Biochemist: Which surface does the binder cover? The target is a carboxymuconolactone decarboxylase-like domain-containing protein from Nostocales.

Target: MTATQNITATGFPIHNPQTAPEASRQVMEGMQQKMGFIPNLIQIMAESPALAHSYLGLWDIATKNGGLSPEELNFVALVISEHQKCKYCIAAHSNVADTVAPIENEIVAAIREGRSVENPRFEALRIFAIKLYDAQGYVPEPEVNEFIKQGFTRREVLDIVVIIAWKTLSGLTTALTAVDLDAEFEPYKI

Starting binder: SDEDEELGLDILKRFYKNLPPEVRKKVKVDLDDRDDFKKFLKKYFGLDLSDDEFKDFLKGLADVAKNGYESLAGKSLSDKEKEAIHDIAYAKPI

Structural biologist: A largely helical surface, where the binder's tail lies against target M35, W59 and F185 and its last helix meets target T63 and K64. Structures and outcomes alike are computed, with each effect judged from the predicted interface and nothing measured in a lab. Each round modifies the parent, the best design so far.

Biochemist: What does F15Y/K28P/K66R do?

Structural biologist: Binder F15 and K28 make no steady contact, and K66 grazes target S69. The variant is predicted to bind worse. It has no reliable placement on the target, so contacts cannot explain why.

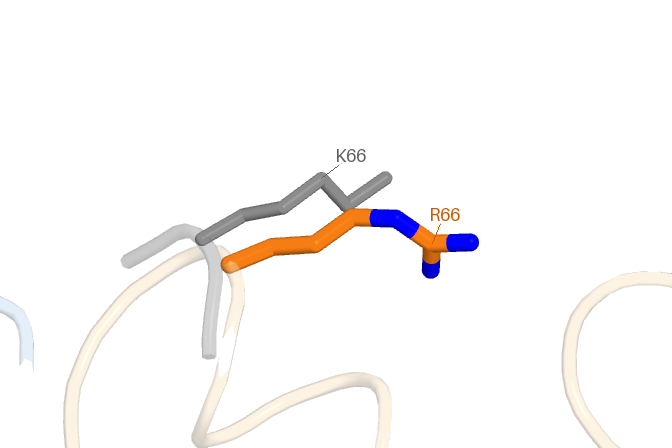
K66R, with no target residue near enough to draw; close-ups show old side chains in gray, new ones in orange and target residues in blue. Dashes in these pictures mark polar contacts in a single prediction; the text counts only contacts that most of the models share.

Biochemist: And N18H/E83Q/P93R?

Structural biologist: Binder N18 touches target T99, E83 forms a salt bridge with target K64, and P93 rests against target M31, L56 and W59. This scores far below the parent, and its pose is uncertain. Removing a charge pair or putting arginine in a hydrophobic spot could each be costly.

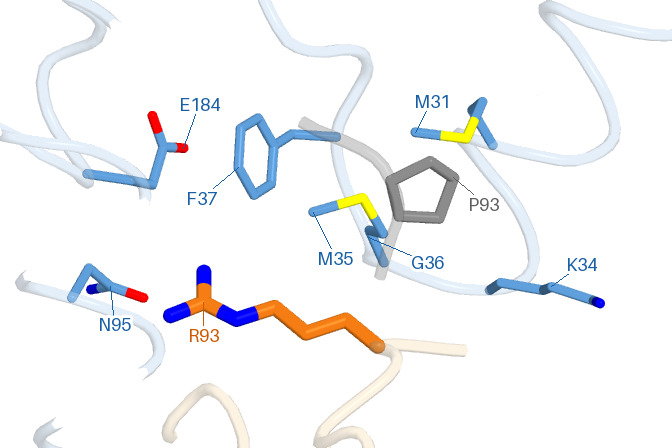
P93R, overlaid on the parent's pose, near target M31, K34 and M35.

Biochemist: What about R14K/N67W/A91W?

Structural biologist: Binder R14 lies against target T99 and P102, and N67 brushes target G67. Binder A91 touches target V96 and hydrogen-bonds through its backbone to target W59. The variant comes out far behind in the prediction, with no dependable pose. Tryptophan may crowd position 91, though that substitution isn't isolated.

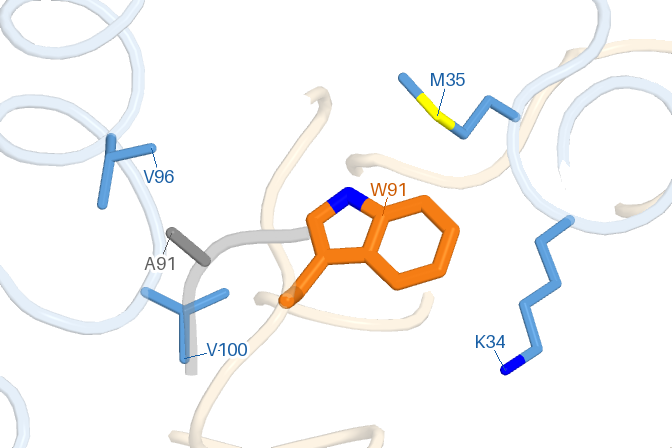
A91W beside target K34, M35, V96 and V100.

Biochemist: What happens with K92M?

Structural biologist: Binder K92 sits against target K34 and M35. The variant is a far better predicted binder and becomes the parent. M92 keeps the M35 contact, probably benefiting from an uncharged, greasy side chain where lysine faced another lysine. Elsewhere, binder N18 gains a hydrogen bond to target N95 and binder P20 meets target G36 and F37, while A91 loses its backbone bond.

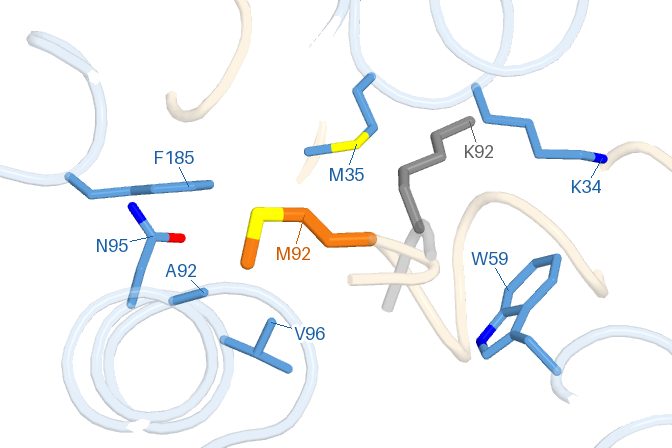
K92M among target K34, M35, W59 and V96.

Biochemist: How does Y90F fare?

Structural biologist: Binder Y90 contacts target W59, T63 and P70, and hydrogen-bonds to the backbone of target L68. The prediction is about level, so the parent stays. F90 loses that bond, keeps the other contacts and adds target L73, suggesting that the ring matters more than the hydroxyl.

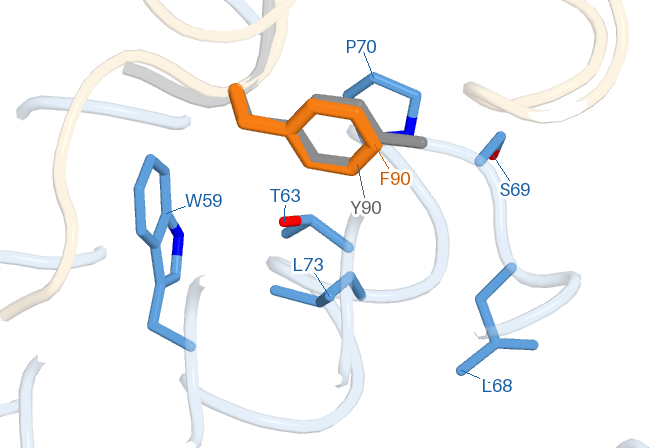
Y90F with target W59, T63, L68, P70 and L73.

Biochemist: And L19I/F45N/I94L?

Structural biologist: Binder L19 skims target M35 and G36, and F45 skims target Q33. Binder I94 nestles against target P39, L41, I42 and Y88, with backbone bonds to target H93 and K167. The variant scores about the same and isn't kept. I19 still skims M35, and N45 has no steady partner. L94 adds target A92 and F185 and trades the H93 bond for one to target Y55. This hydrophobic pocket seems to accept either isomer.

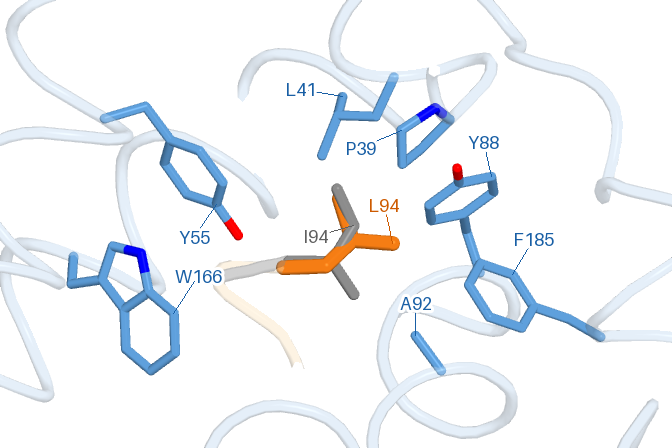
I94L amid target P39, L41, Y88 and F185.

Biochemist: What does E70W change?

Structural biologist: Binder E70 makes a salt bridge with target R155. The variant is predicted to bind worse. W70 lies against target N65 and R155 and bonds to the N65 backbone, but this apparently doesn't replace the charge pair. Binder N18 also loses its bond to target N95, and binder V23 its contact with target G36.

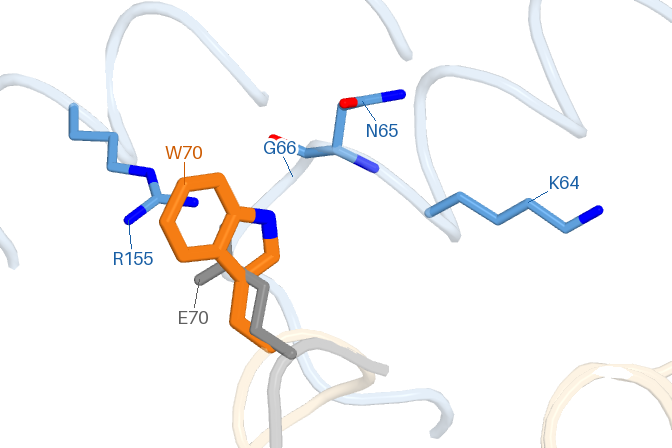
E70W near target N65 and R155.

Biochemist: What about P20V/K66Y/H86W?

Structural biologist: Binder P20 contacts target G36 and F37, and K66 grazes target S69. Binder H86 sits against target W59, T63 and K64, hydrogen-bonding to T63. This is a far poorer predicted binder. V20 loses F37, Y66 still grazes S69, and W86 keeps the histidine's contacts while adding target D60. Binder R14, N18 and V23 also lose interactions, so the binder may be shifting, though no single substitution can be blamed.

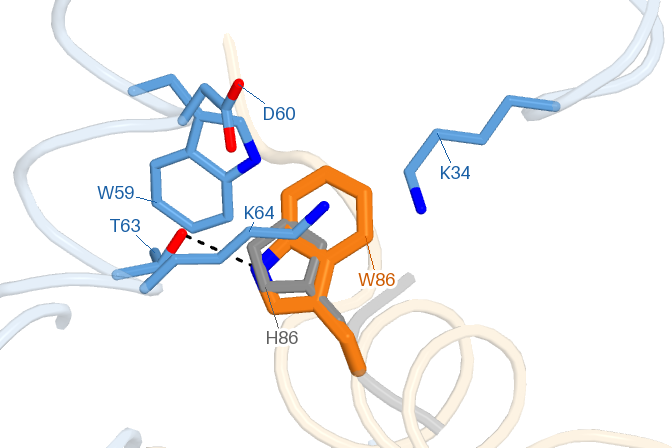
H86W beside target W59, D60, T63 and K64.

Biochemist: And N18A?

Structural biologist: Binder N18 hydrogen-bonds to target N95 and touches target T99. The prediction is essentially unchanged, and the parent stands. A18 merely brushes target V100, so the asparagine's bond looks dispensable, and losing it probably doesn't explain the previous two rounds.

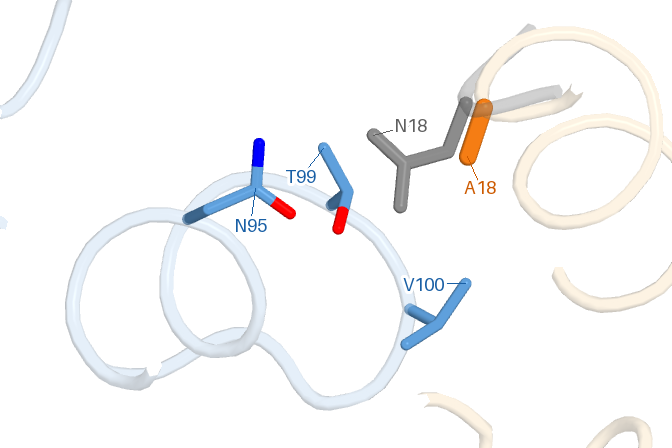
N18A with target N95, T99 and V100.

Biochemist: How about I88L/A91V/P93W?

Structural biologist: Binder I88 lightly contacts target V100, A91 sits against target V96 and V100, and P93 against target W59. The variant scores far below the parent and cannot be placed with confidence. Larger side chains at 91 and 93 may not fit, but their effects can't be separated.

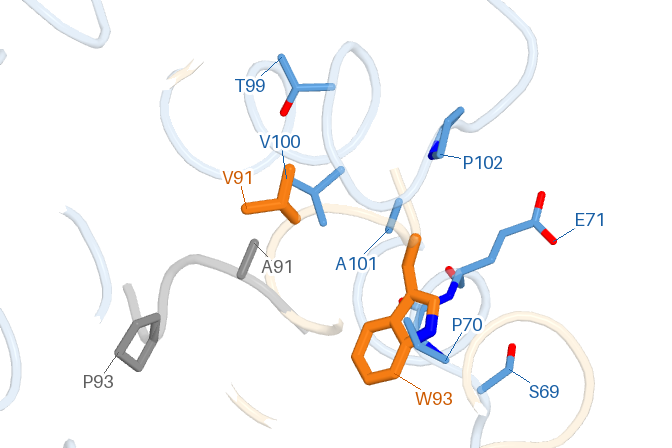
P93W and A91V, overlaid on the parent's pose, with target P70, T99, V100 and P102.

Biochemist: What comes of F15Y/R34K/Y90F?

Structural biologist: Binder F15 grazes target K34 and V100, while binder R34 has no steady contact. Binder Y90 meets target W59, T63 and P70 and bonds to the target L68 backbone. The variant comes out ahead in the prediction, and all three substitutions enter the parent. Y15 hydrogen-bonds to the backbone of target K34, the binder's own K34 stays clear, and F90 keeps the ring contacts. Since Y90F alone is neutral, the new bond is a plausible cause. Still, F15Y isn't isolated, and it also appears in the first round's poorer variant.

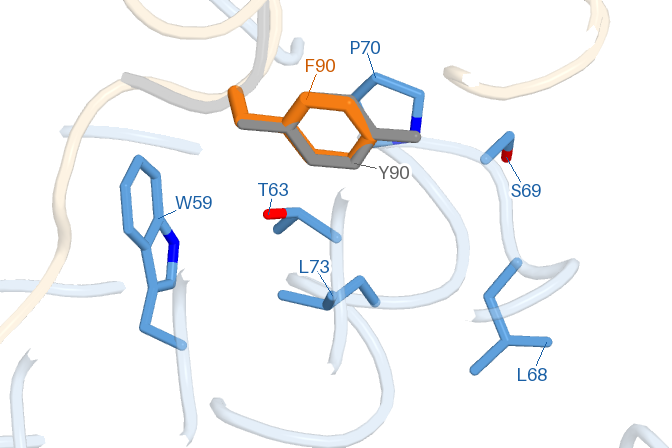
Y90F beside target W59, T63 and P70.

Biochemist: And L9Y/K28P/S76N?

Structural biologist: None of these binder residues steadily touches the target. The variant scores level with the parent and is not carried forward. The new side chains also stay clear, which probably explains the tolerance, although binder M92 picks up target N95.

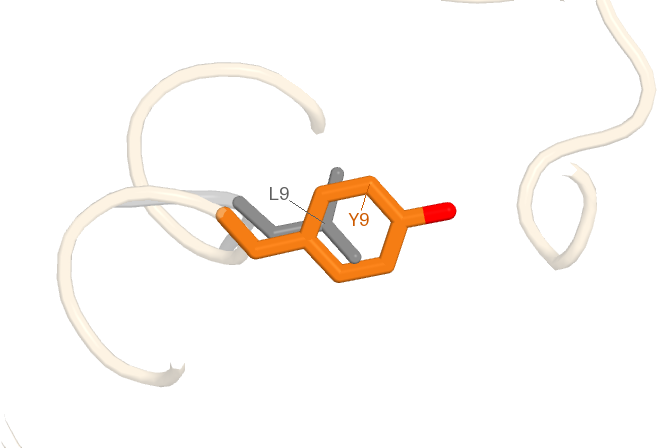
L9Y, with no target residue close enough to show.

Biochemist: What does P93M do?

Structural biologist: Binder P93 rests against target W59. The variant is predicted to bind far worse. M93 contacts target M35 instead, and binder M92 loses its hold there, even as binder F90 gains a backbone bond to W59. Proline's compact, rigid ring may set the tail's shape, which would also fit the arginine and tryptophan variants.

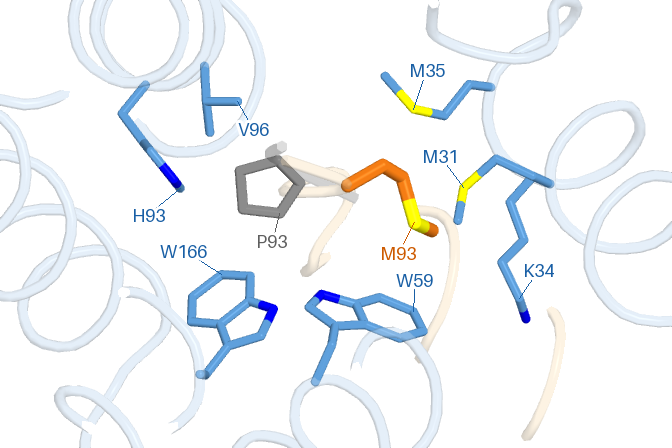
P93M among target M31, M35 and W59.

Biochemist: And P21K?

Structural biologist: Binder P21 has no steady target partner. The prediction hardly moves, so the parent is retained. K21 finds no partner either, though binder F90 gains target L73. This proline apparently contributes little to the interface.

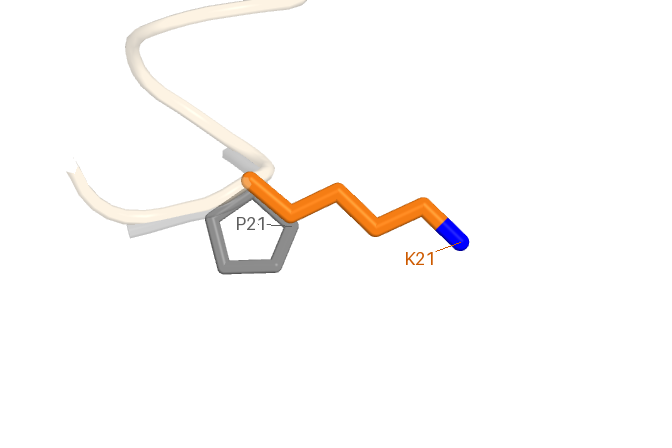
P21K, too far from the target for any of its residues to appear.

Biochemist: What about A89G?

Structural biologist: Binder A89 lightly touches target P70, V100 and A101. The variant falls far behind in the prediction. G89 still brushes P70 and V100, and binder N18 loses its bond to target N95. Those small changes hardly explain the drop; glycine may loosen the helix leading into the tail.

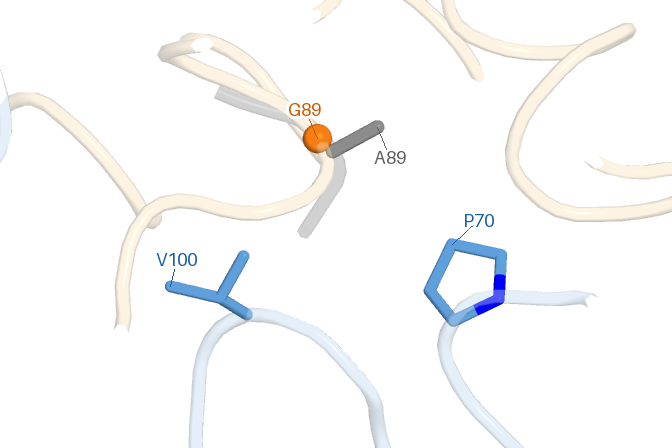
A89G near target P70 and V100.

Biochemist: Which design is best overall?

Structural biologist: The one carrying F15Y/R34K/Y90F/K92M. It has a confidently modelled interface and is predicted to bind far better than the start.

Final binder: SDEDEELGLDILKRYYKNLPPEVRKKVKVDLDDKDDFKKFLKKYFGLDLSDDEFKDFLKGLADVAKNGYESLAGKSLSDKEKEAIHDIAFAMPI

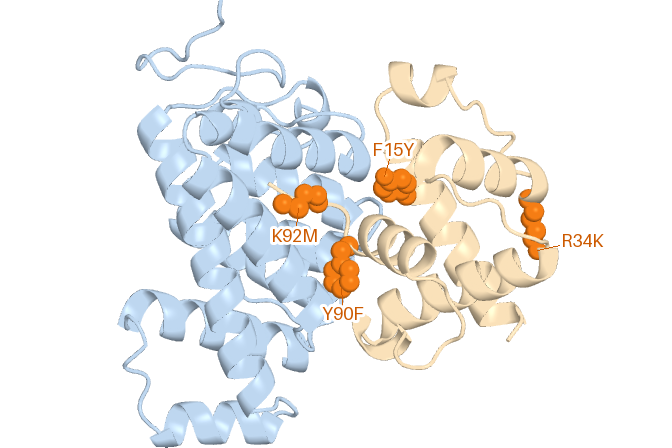
The final complex, with the target pale blue, the binder pale orange and side chains differing from the start as orange spheres.

Biochemist: So what does this target want from a binder?

Structural biologist: The predictions favor a well-shaped hydrophobic tail. That means methionine at binder 92 against target M35, proline at 93 against target W59, and isoleucine or leucine at 94 in the pocket around target L41 and Y88. Leading into it, they favor alanine at 89 and an aromatic ring at 90, with or without a hydroxyl. Glutamate at binder 70 suits target R155.

More tentatively, since the evidence comes from combined substitutions, they favor tyrosine at binder 15, proline at 20, glutamate at 83 facing target K34 and K64, histidine at 86 and alanine at 91. Binder 18 and 21 tolerate change. The things to avoid are lysine at 92, glycine at 89, tryptophan at 70, replacing P93, and probably extra bulk at 91.